Interviewer: The target is the Activator of Hsp90 ATPase homologue 1/2-like C-terminal domain-containing protein from Paenibacillaceae.

Target sequence: MSDVGIKREIFIEAKPSTIFSYFTDAAKLCLWLGQQAKLEPAESGRIEIDMNGHDIVLGTFKTIDPYERIVFTWGWKGSDVHPPGSSIVDIALKPDAGGTWLHLQHSSVPESERECHEDGWNRNLPQLRDVLTNDGTIGQGA

Starting nanobody, numbered sequentially: QVQLQESGGGLVQAGGSLRLSCAASGNISLRTVMGWYRQAPGKEREFVAAISYFGGTLYADSVKGRFTISRDNAKNTVYLQMNSLKPEDTAVYYCASLGQGYWGQGTQVTVSS

The predicted pose of the binder on its target:
Amino acid sequence: MSDVGIKREIFIEAKPSTIFSYFTDAAKLCLWLGQQAKLEPAESGRIEIDMNGHDIVLGTFKTIDPYERIVFTWGWKGSDVHPPGSSIVDIALKPDAGGTWLHLQHSSVPESERECHEDGWNRNLPQLRDVLTNDGTIGQGA
Amino acid sequence: QVQLQESGGGLVQAGGSLRLSCAASGNISLRTVMGWYRQAPGKEREFVAAISYFGGTLYADSVKGRFTISRDNAKNTVYLQMNSLKPEDTAVYYCASLGQGYWGQGTQVTVSS
Repeated sequence: MSDVGIKREIFIEAKPSTIFSYFTDAAKLCLWLGQQAKLEPAESGRIEIDMNGHDIVLGTFKTIDPYERIVFTWGWKGSDVHPPGSSIVDIALKPDAGGTWLHLQHSSVPESERECHEDGWNRNLPQLRDVLTNDGTIGQGA
Repeated sequence: QVQLQESGGGLVQAGGSLRLSCAASGNISLRTVMGWYRQAPGKEREFVAAISYFGGTLYADSVKGRFTISRDNAKNTVYLQMNSLKPEDTAVYYCASLGQGYWGQGTQVTVSS
């Protein structure tokens, strides 16, 4: 068994295709992850996410299976501890009644950074769910 | 109790500009995504723009390049700068807190030809 990494599961009341677009469209991504992004959503395409004006994610897409799975690498620009390309984010989308289960695994994260990344995913994944619950198909509220 | 209060609507000539404001009060989450929606008579409410706490933005195709959403987190206020207005922009504009389900009462924007 290799590094298990960080695992999270969250149910989102949206179609897999809608959720998928929030990983592959830079403007949509930035509603839940970072403030600006440049994405080339194809195998070997680049990922750059400016998280907060200081911390820059650099990586590449490894797998793009519409609308089932997205795998990309993750690392921090300029980091010796967690350099670009050194960790892997694996997203699986599994439809179920009324929505989609999103399964996230972030593997090969340095132990010194594990808690920080766990806290980040605990914050960002509920934000993704909340935006998607209201995207285009959700009532405008009462 | 969260309250969203829109202001800045009015009558404007085609080609003109307006700036809408949405002041939020109460227990609003500082990290919620805020958005603008609009509804013209006889039409469904439609998405206009959204902004995350950290400044990420998304626009409907019909307003890209003409409208700019921004936020001032210290004032708990979201803005919609509307330039190059067209008669088809005529609608009631609503501010919303996405995920929390809070909506303002709306402000009328009327663009005359």

Designer: All structures and binding effects here are computed predictions, and none has been measured.

Interviewer: The first design changes the nanobody's Val33 to Tyr, Ala50 to Trp and Gly56 to Tyr. What do the original residues touch?

Designer: Val33 in CDR1 rests on target Gln127 and Val131. In CDR2, Ala50 meets target Leu31, while Gly56 grazes target Cys30, Leu31 and Gln35. The design ranks far lower, with no reliable placement on the target. Three aromatic rings probably overcrowd the contact, and the starting design stays the reference.

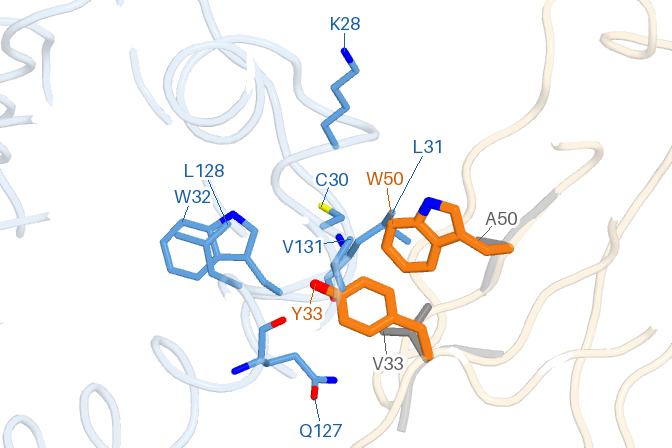
Val33 to Tyr and Ala50 to Trp, overlaid on the reference pose near target Leu31, Gln127 and Val131, with old side chains gray, new ones orange and target residues blue. The close-ups each come from a single predicted structure, whose polar contacts are dashed; the text counts only contacts that most of the models share.

Interviewer: What about Gly56 to Ser alone, at that light CDR2 contact?

Designer: The modelled interface deteriorates sharply, leaving the pose uncertain. Even a small side chain is costly, so space may be tight, or the loop may need a backbone turn that suits glycine.

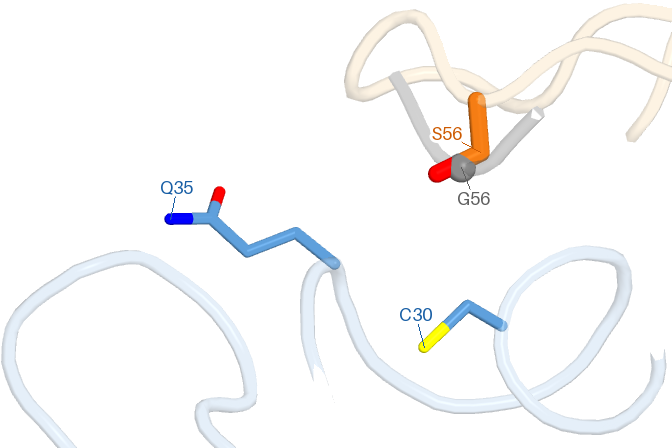
Gly56 to Ser beside target Cys30 and Gln35.

Interviewer: And Arg31 to Asp, Ser52 to Phe and Gly56 to Ser together?

Designer: Arg31 in CDR1 lies against target Arg123, a like charge. Ser52 in CDR2 touches target Leu31 and hydrogen-bonds to the target's Cys30 backbone. This ranks far lower and finds no dependable pose. Ser56 could explain that by itself, so we learn little about the other two.

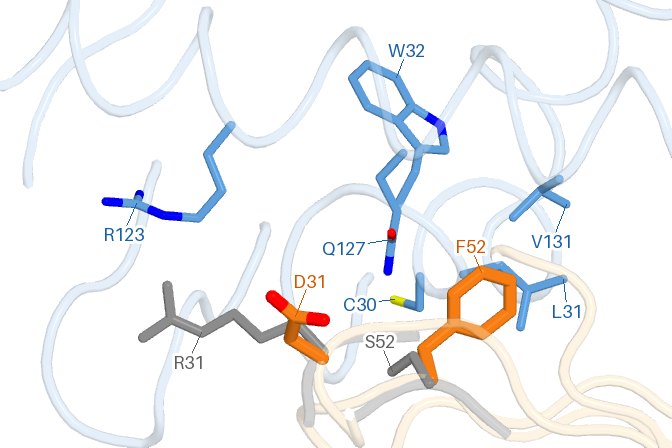
Ser52 to Phe and Arg31 to Asp, overlaid on the reference pose near target Cys30, Leu31 and Arg123.

Interviewer: What does Gln100 to Lys do?

Designer: Gln100 in CDR3 has no consistent contact with the target. The design ranks higher and becomes the reference. Lys100 forms a salt bridge with Asp130 on a target helix, and that pairing of opposite charges is the likely gain.

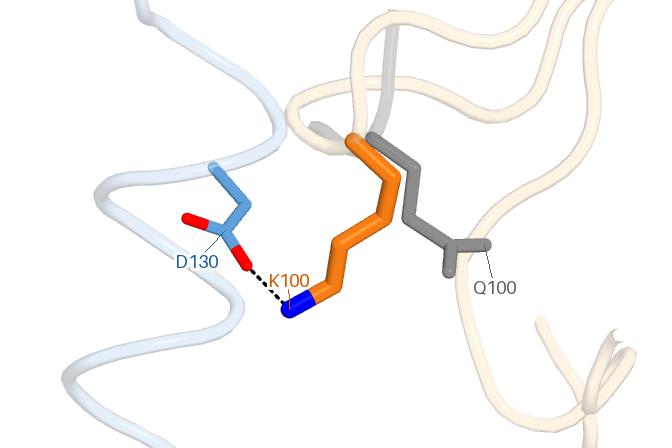
Gln100 to Lys with target Asp130.

Interviewer: How about Arg31 to Phe with Thr57 to Met?

Designer: In this reference, Arg31 only brushes target Gln127, and Thr57 in CDR2 skims target Ala27 and Leu31. The modelled interface improves, so both edits carry forward. Phe31 lies against target Arg123, while Met57 keeps the same faint contacts. Removing a positive charge near that arginine may help, but the two effects can't be separated.

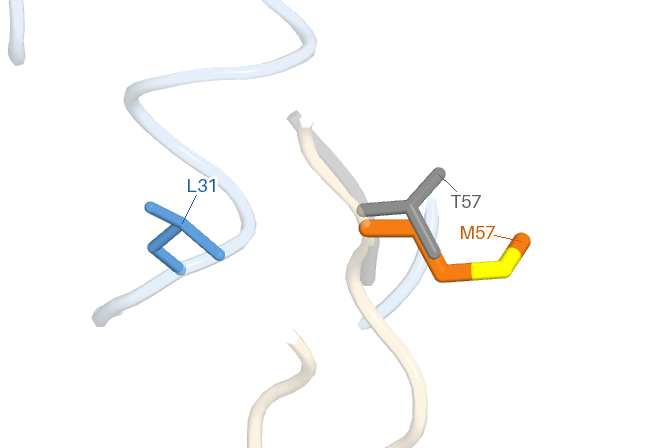
Thr57 to Met near target Leu31.

Interviewer: Next come Ser52 to Tyr, Gly99 to Asn and Gly101 to His.

Designer: Ser52 sits against target Leu31. In CDR3, Gly99 makes a backbone-to-backbone hydrogen bond with target Asp130, and Gly101 has no regular partner. The design ranks much lower, with no trustworthy pose. Added bulk at either contact could be responsible.

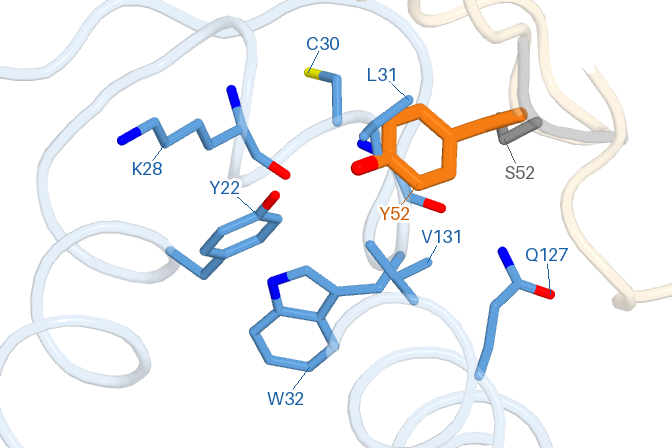
Ser52 to Tyr, overlaid on the reference pose near target Cys30, Leu31 and Trp32.

Interviewer: What happens with Phe31 to Asn, Val33 to Gly and Gly99 to Pro?

Designer: Phe31 contacts target Arg123, Val33 covers target Gln127 and Val131, and Gly99 bonds to target Asp130. The modelled interface deteriorates badly, and the placement becomes unclear. Glycine removes valine's nonpolar surface, while proline restricts the backbone and lacks an amide hydrogen. Either might undermine the fit.

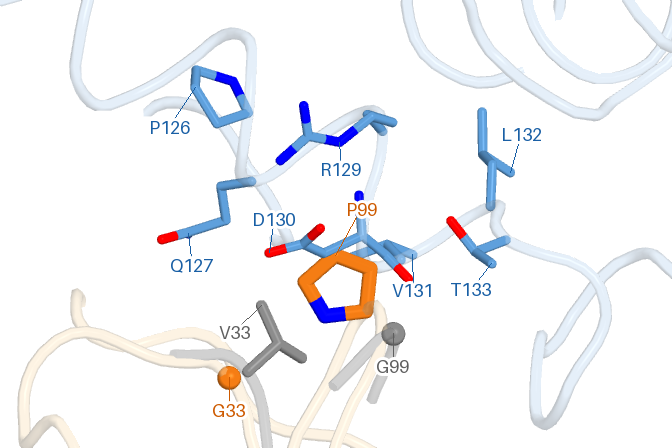
Gly99 to Pro and Val33 to Gly, overlaid on the reference pose near target Gln127, Asp130 and Val131.

Interviewer: And Phe31 to Asp, Val33 to Thr and Lys100 to Trp?

Designer: The first two residues meet target Arg123, Gln127 and Val131, and Lys100 pairs with target Asp130. This ranks far lower, without a convincing pose. Tryptophan cannot make the salt bridge, and threonine puts a hydroxyl into a partly nonpolar contact. Both are plausible costs.

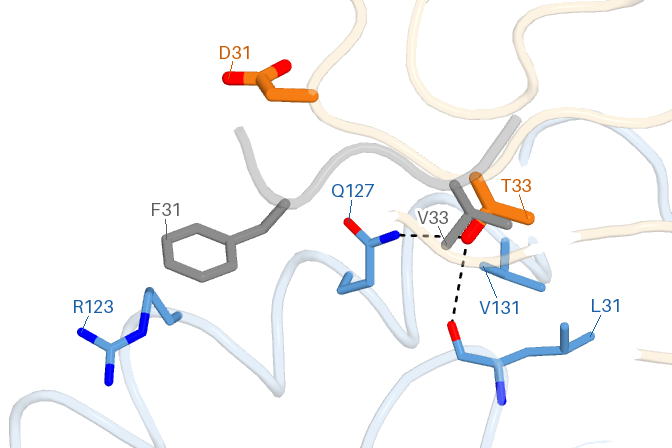
Val33 to Thr and Phe31 to Asp near target Arg123, Gln127 and Val131.

Interviewer: How does Leu98 to His fare with Gly99 to Pro?

Designer: Leu98 in CDR3 leans on Ile138 in a target loop, next to Gly99's bond with target Asp130. The design falls far below the reference and has no clear placement. Histidine is a more polar partner for isoleucine, and proline may distort CDR3, but neither edit is isolated.

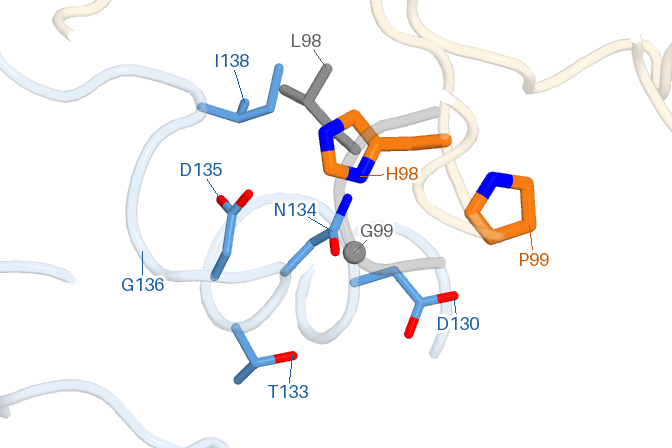
Leu98 to His and Gly99 to Pro near target Asp130 and Ile138.

Interviewer: Take Ser52 to Phe by itself, where the serine touches target Leu31.

Designer: The modelled interface deteriorates greatly, and no reliable pose emerges. Although leucine is a natural partner for phenylalanine, a rigid ring probably cannot fit this close to the target helix.

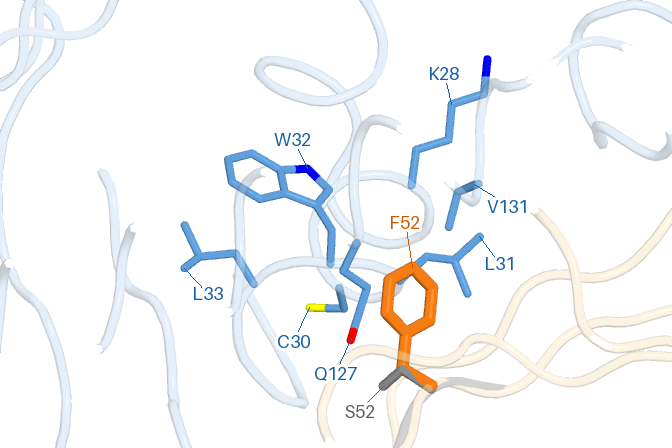
Ser52 to Phe, overlaid on the reference pose near target Cys30, Leu31 and Trp32.

Interviewer: And Ser52 to Asp, at the same contact?

Designer: It also ranks far lower, with an uncertain pose. Aspartate is fairly small, so bulk is unlikely to be the whole story. A negative charge may sit poorly beside the target's leucine and backbone carbonyls.

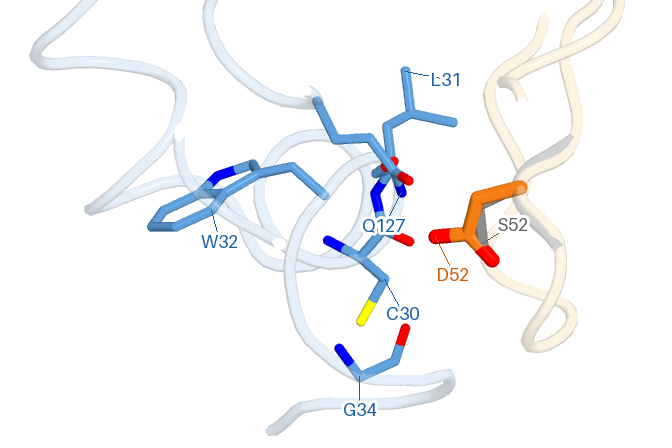
Ser52 to Asp, overlaid on the reference pose near target Cys30, Leu31 and Gly34.

Interviewer: What about Val33 to Thr with Ser52 to Leu?

Designer: Val33 rests on target Gln127 and Val131, and Ser52 on target Leu31. The design ranks much lower and lacks a dependable placement. Threonine's polarity or leucine's branched bulk could be the cause.

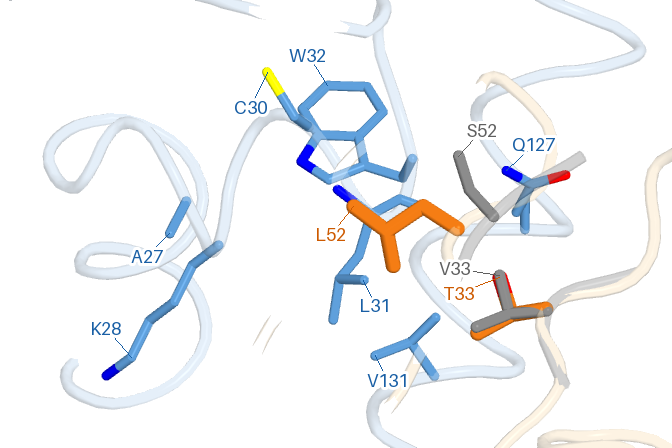
Val33 to Thr and Ser52 to Leu, overlaid on the reference pose near target Leu31, Gln127 and Val131.

Interviewer: Suppose we change Ser52 to Arg, again beside target Leu31.

Designer: It ranks lower, though less severely than phenylalanine or aspartate. Arg52 lies against target Leu31 and Trp32 and hydrogen-bonds to the target backbone at Trp32 and Gly34. Its flexible chain may find a way out of a cramped site, but the extra contacts don't make it preferable to serine.

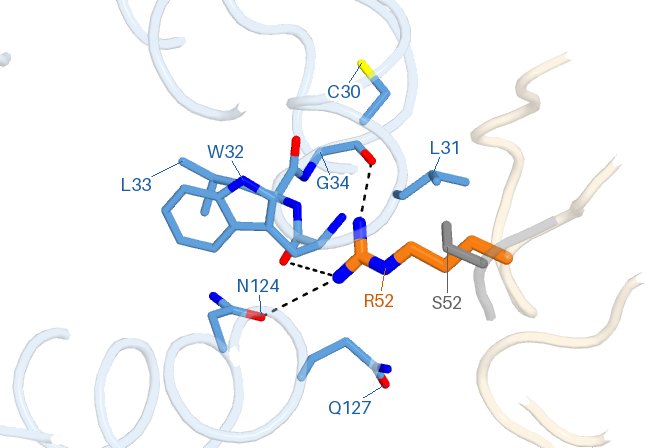
Ser52 to Arg with target Leu31, Trp32 and Gly34.

Interviewer: What does Phe31 to Asp do alone, given the ring's contact with target Arg123?

Designer: The ranking is essentially unchanged, and the reference keeps Phe31. Asp31 just brushes target Gln127 and forms no salt bridge with the arginine. The ring therefore seems dispensable, which points to Thr33 or Trp100 as the trouble in the earlier design containing all three.

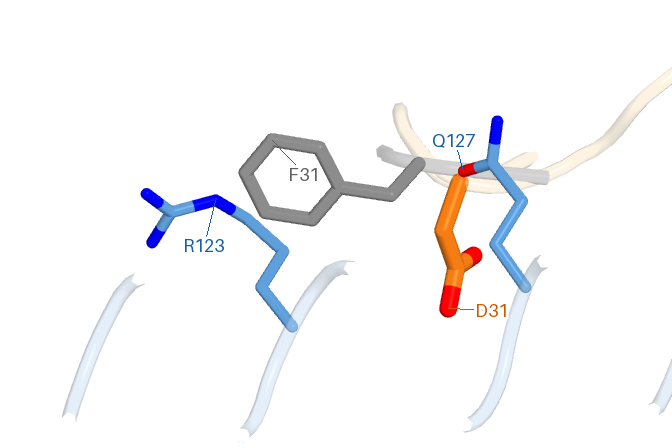
Phe31 to Asp near target Arg123 and Gln127.

Interviewer: Now Ile28 to Leu, Ser29 to Asp and Phe54 to Leu?

Designer: Ile28 and Ser29 in CDR1 make no lasting target contact, and Phe54 in CDR2 grazes target Gln35. The modelled interface improves, making this the reference. Leu28 and Asp29 still have no steady partner, while Leu54 lightly touches target Gly34, Gln35 and Met51. Such faint contacts don't explain the gain, and no single edit can take the credit.

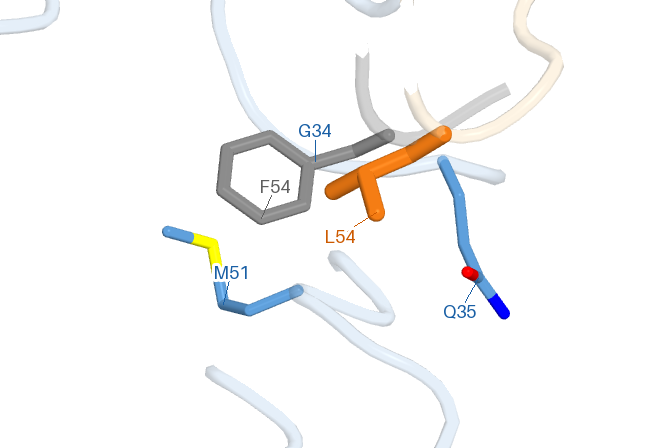
Phe54 to Leu near target Gly34, Gln35 and Met51.

Interviewer: How about Gly99 to Ser, at the backbone bond with target Asp130?

Designer: That ranks far lower. The pose shifts, and Ser99 and Leu98 both make backbone hydrogen bonds to target Asn134. Leu98 loses the contact it has with target Val131 in this reference, and Lys100 loses its salt bridge. Glycine probably allows a close approach or loop shape that supports its neighbours' contacts.

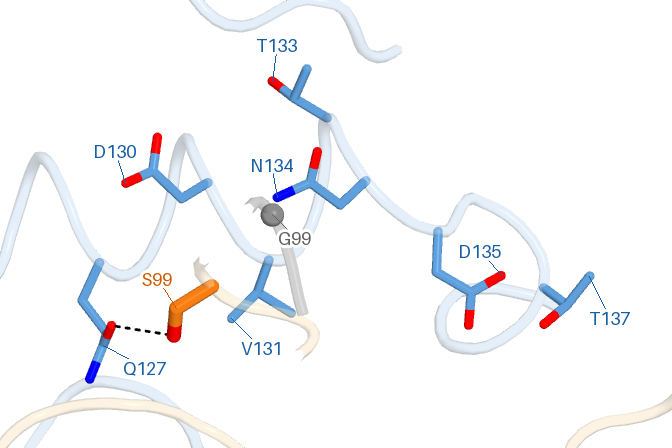
Gly99 to Ser near target Asp130, Val131 and Asn134.

Interviewer: And Leu98 to Met with Gly99 to Asp?

Designer: Leu98 rests on target Val131, and Gly99 bonds to target Asp130. The modelled interface deteriorates steeply. Met98 only skims target Asp130, Val131 and Asn134. Asp99 hydrogen-bonds to target Gln127, makes a backbone bond to target Asn134 and presses against the like-charged Asp130. The Lys100 salt bridge disappears again, suggesting that losing glycine is a shared cause.

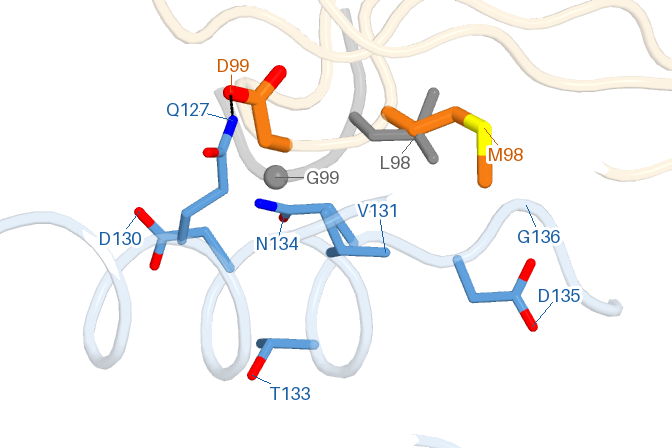
Gly99 to Asp and Leu98 to Met near target Gln127, Asp130, Val131 and Asn134.

Interviewer: What about Ser52 to Gly, Leu58 to Phe and Gly101 to Ser?

Designer: Ser52 touches target Leu31, Leu58 in CDR2 spans target Ala27, Lys28 and Leu31, and Gly101 has shown no steady contact. The design ranks far lower, with no credible pose. Trimming one side chain and enlarging another may spoil the fit around target Leu31, though Ser101 could also contribute.

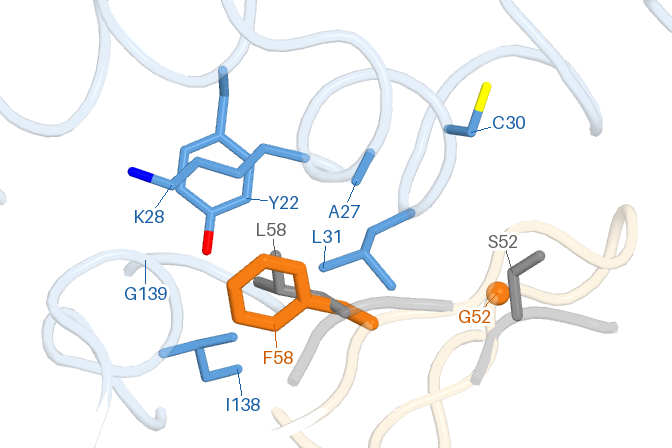
Leu58 to Phe and Ser52 to Gly near target Ala27, Lys28 and Leu31.

Interviewer: Which design is best overall?

Designer: The one carrying Ile28 to Leu, Ser29 to Asp, Arg31 to Phe, Phe54 to Leu, Thr57 to Met and Gln100 to Lys. It ranks far higher than the start, and its predicted interface is moderately confident.

Final sequence: QVQLQESGGGLVQAGGSLRLSCAASGNLDLFTVMGWYRQAPGKEREFVAAISYLGGMLYADSVKGRFTISRDNAKNTVYLQMNSLKPEDTAVYYCASLGKGYWGQGTQVTVSS

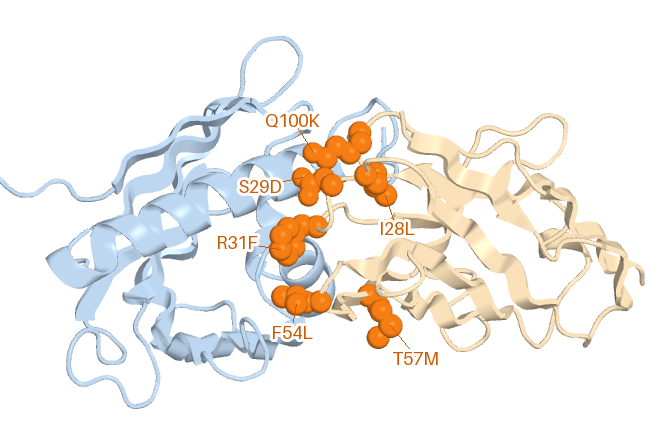
The whole final complex, with the target pale blue, the binder pale orange and side chains that differ from the start as orange spheres.

Interviewer: What does this target want from a binder?

Designer: The predictions favor a close fit against two helical patches. Around target Leu31, keep the binder's small Ala50 and Ser52, with aliphatic Leu58 alongside and glycine at 56. Against target Gln127 and Val131, they favor nonpolar Val33, with Leu98 also on Val131. Target Asp130 is best met by Gly99's backbone and a positive Lys100, the only gain traced to a single edit.

At the edges, the binder's framework Phe47 rests on target Ile138. Binder Phe31 ends up with a backbone hydrogen bond to target Gln127, and its position also tolerates aspartate.

The predictions argue against adding a side chain at binder position 56 or 99, putting bulk or charge at 52, or trading the Lys100 salt bridge for new hydrogen bonds. The support for keeping Val33, Ala50, Leu58 and Leu98 is less direct, because they change only alongside other edits.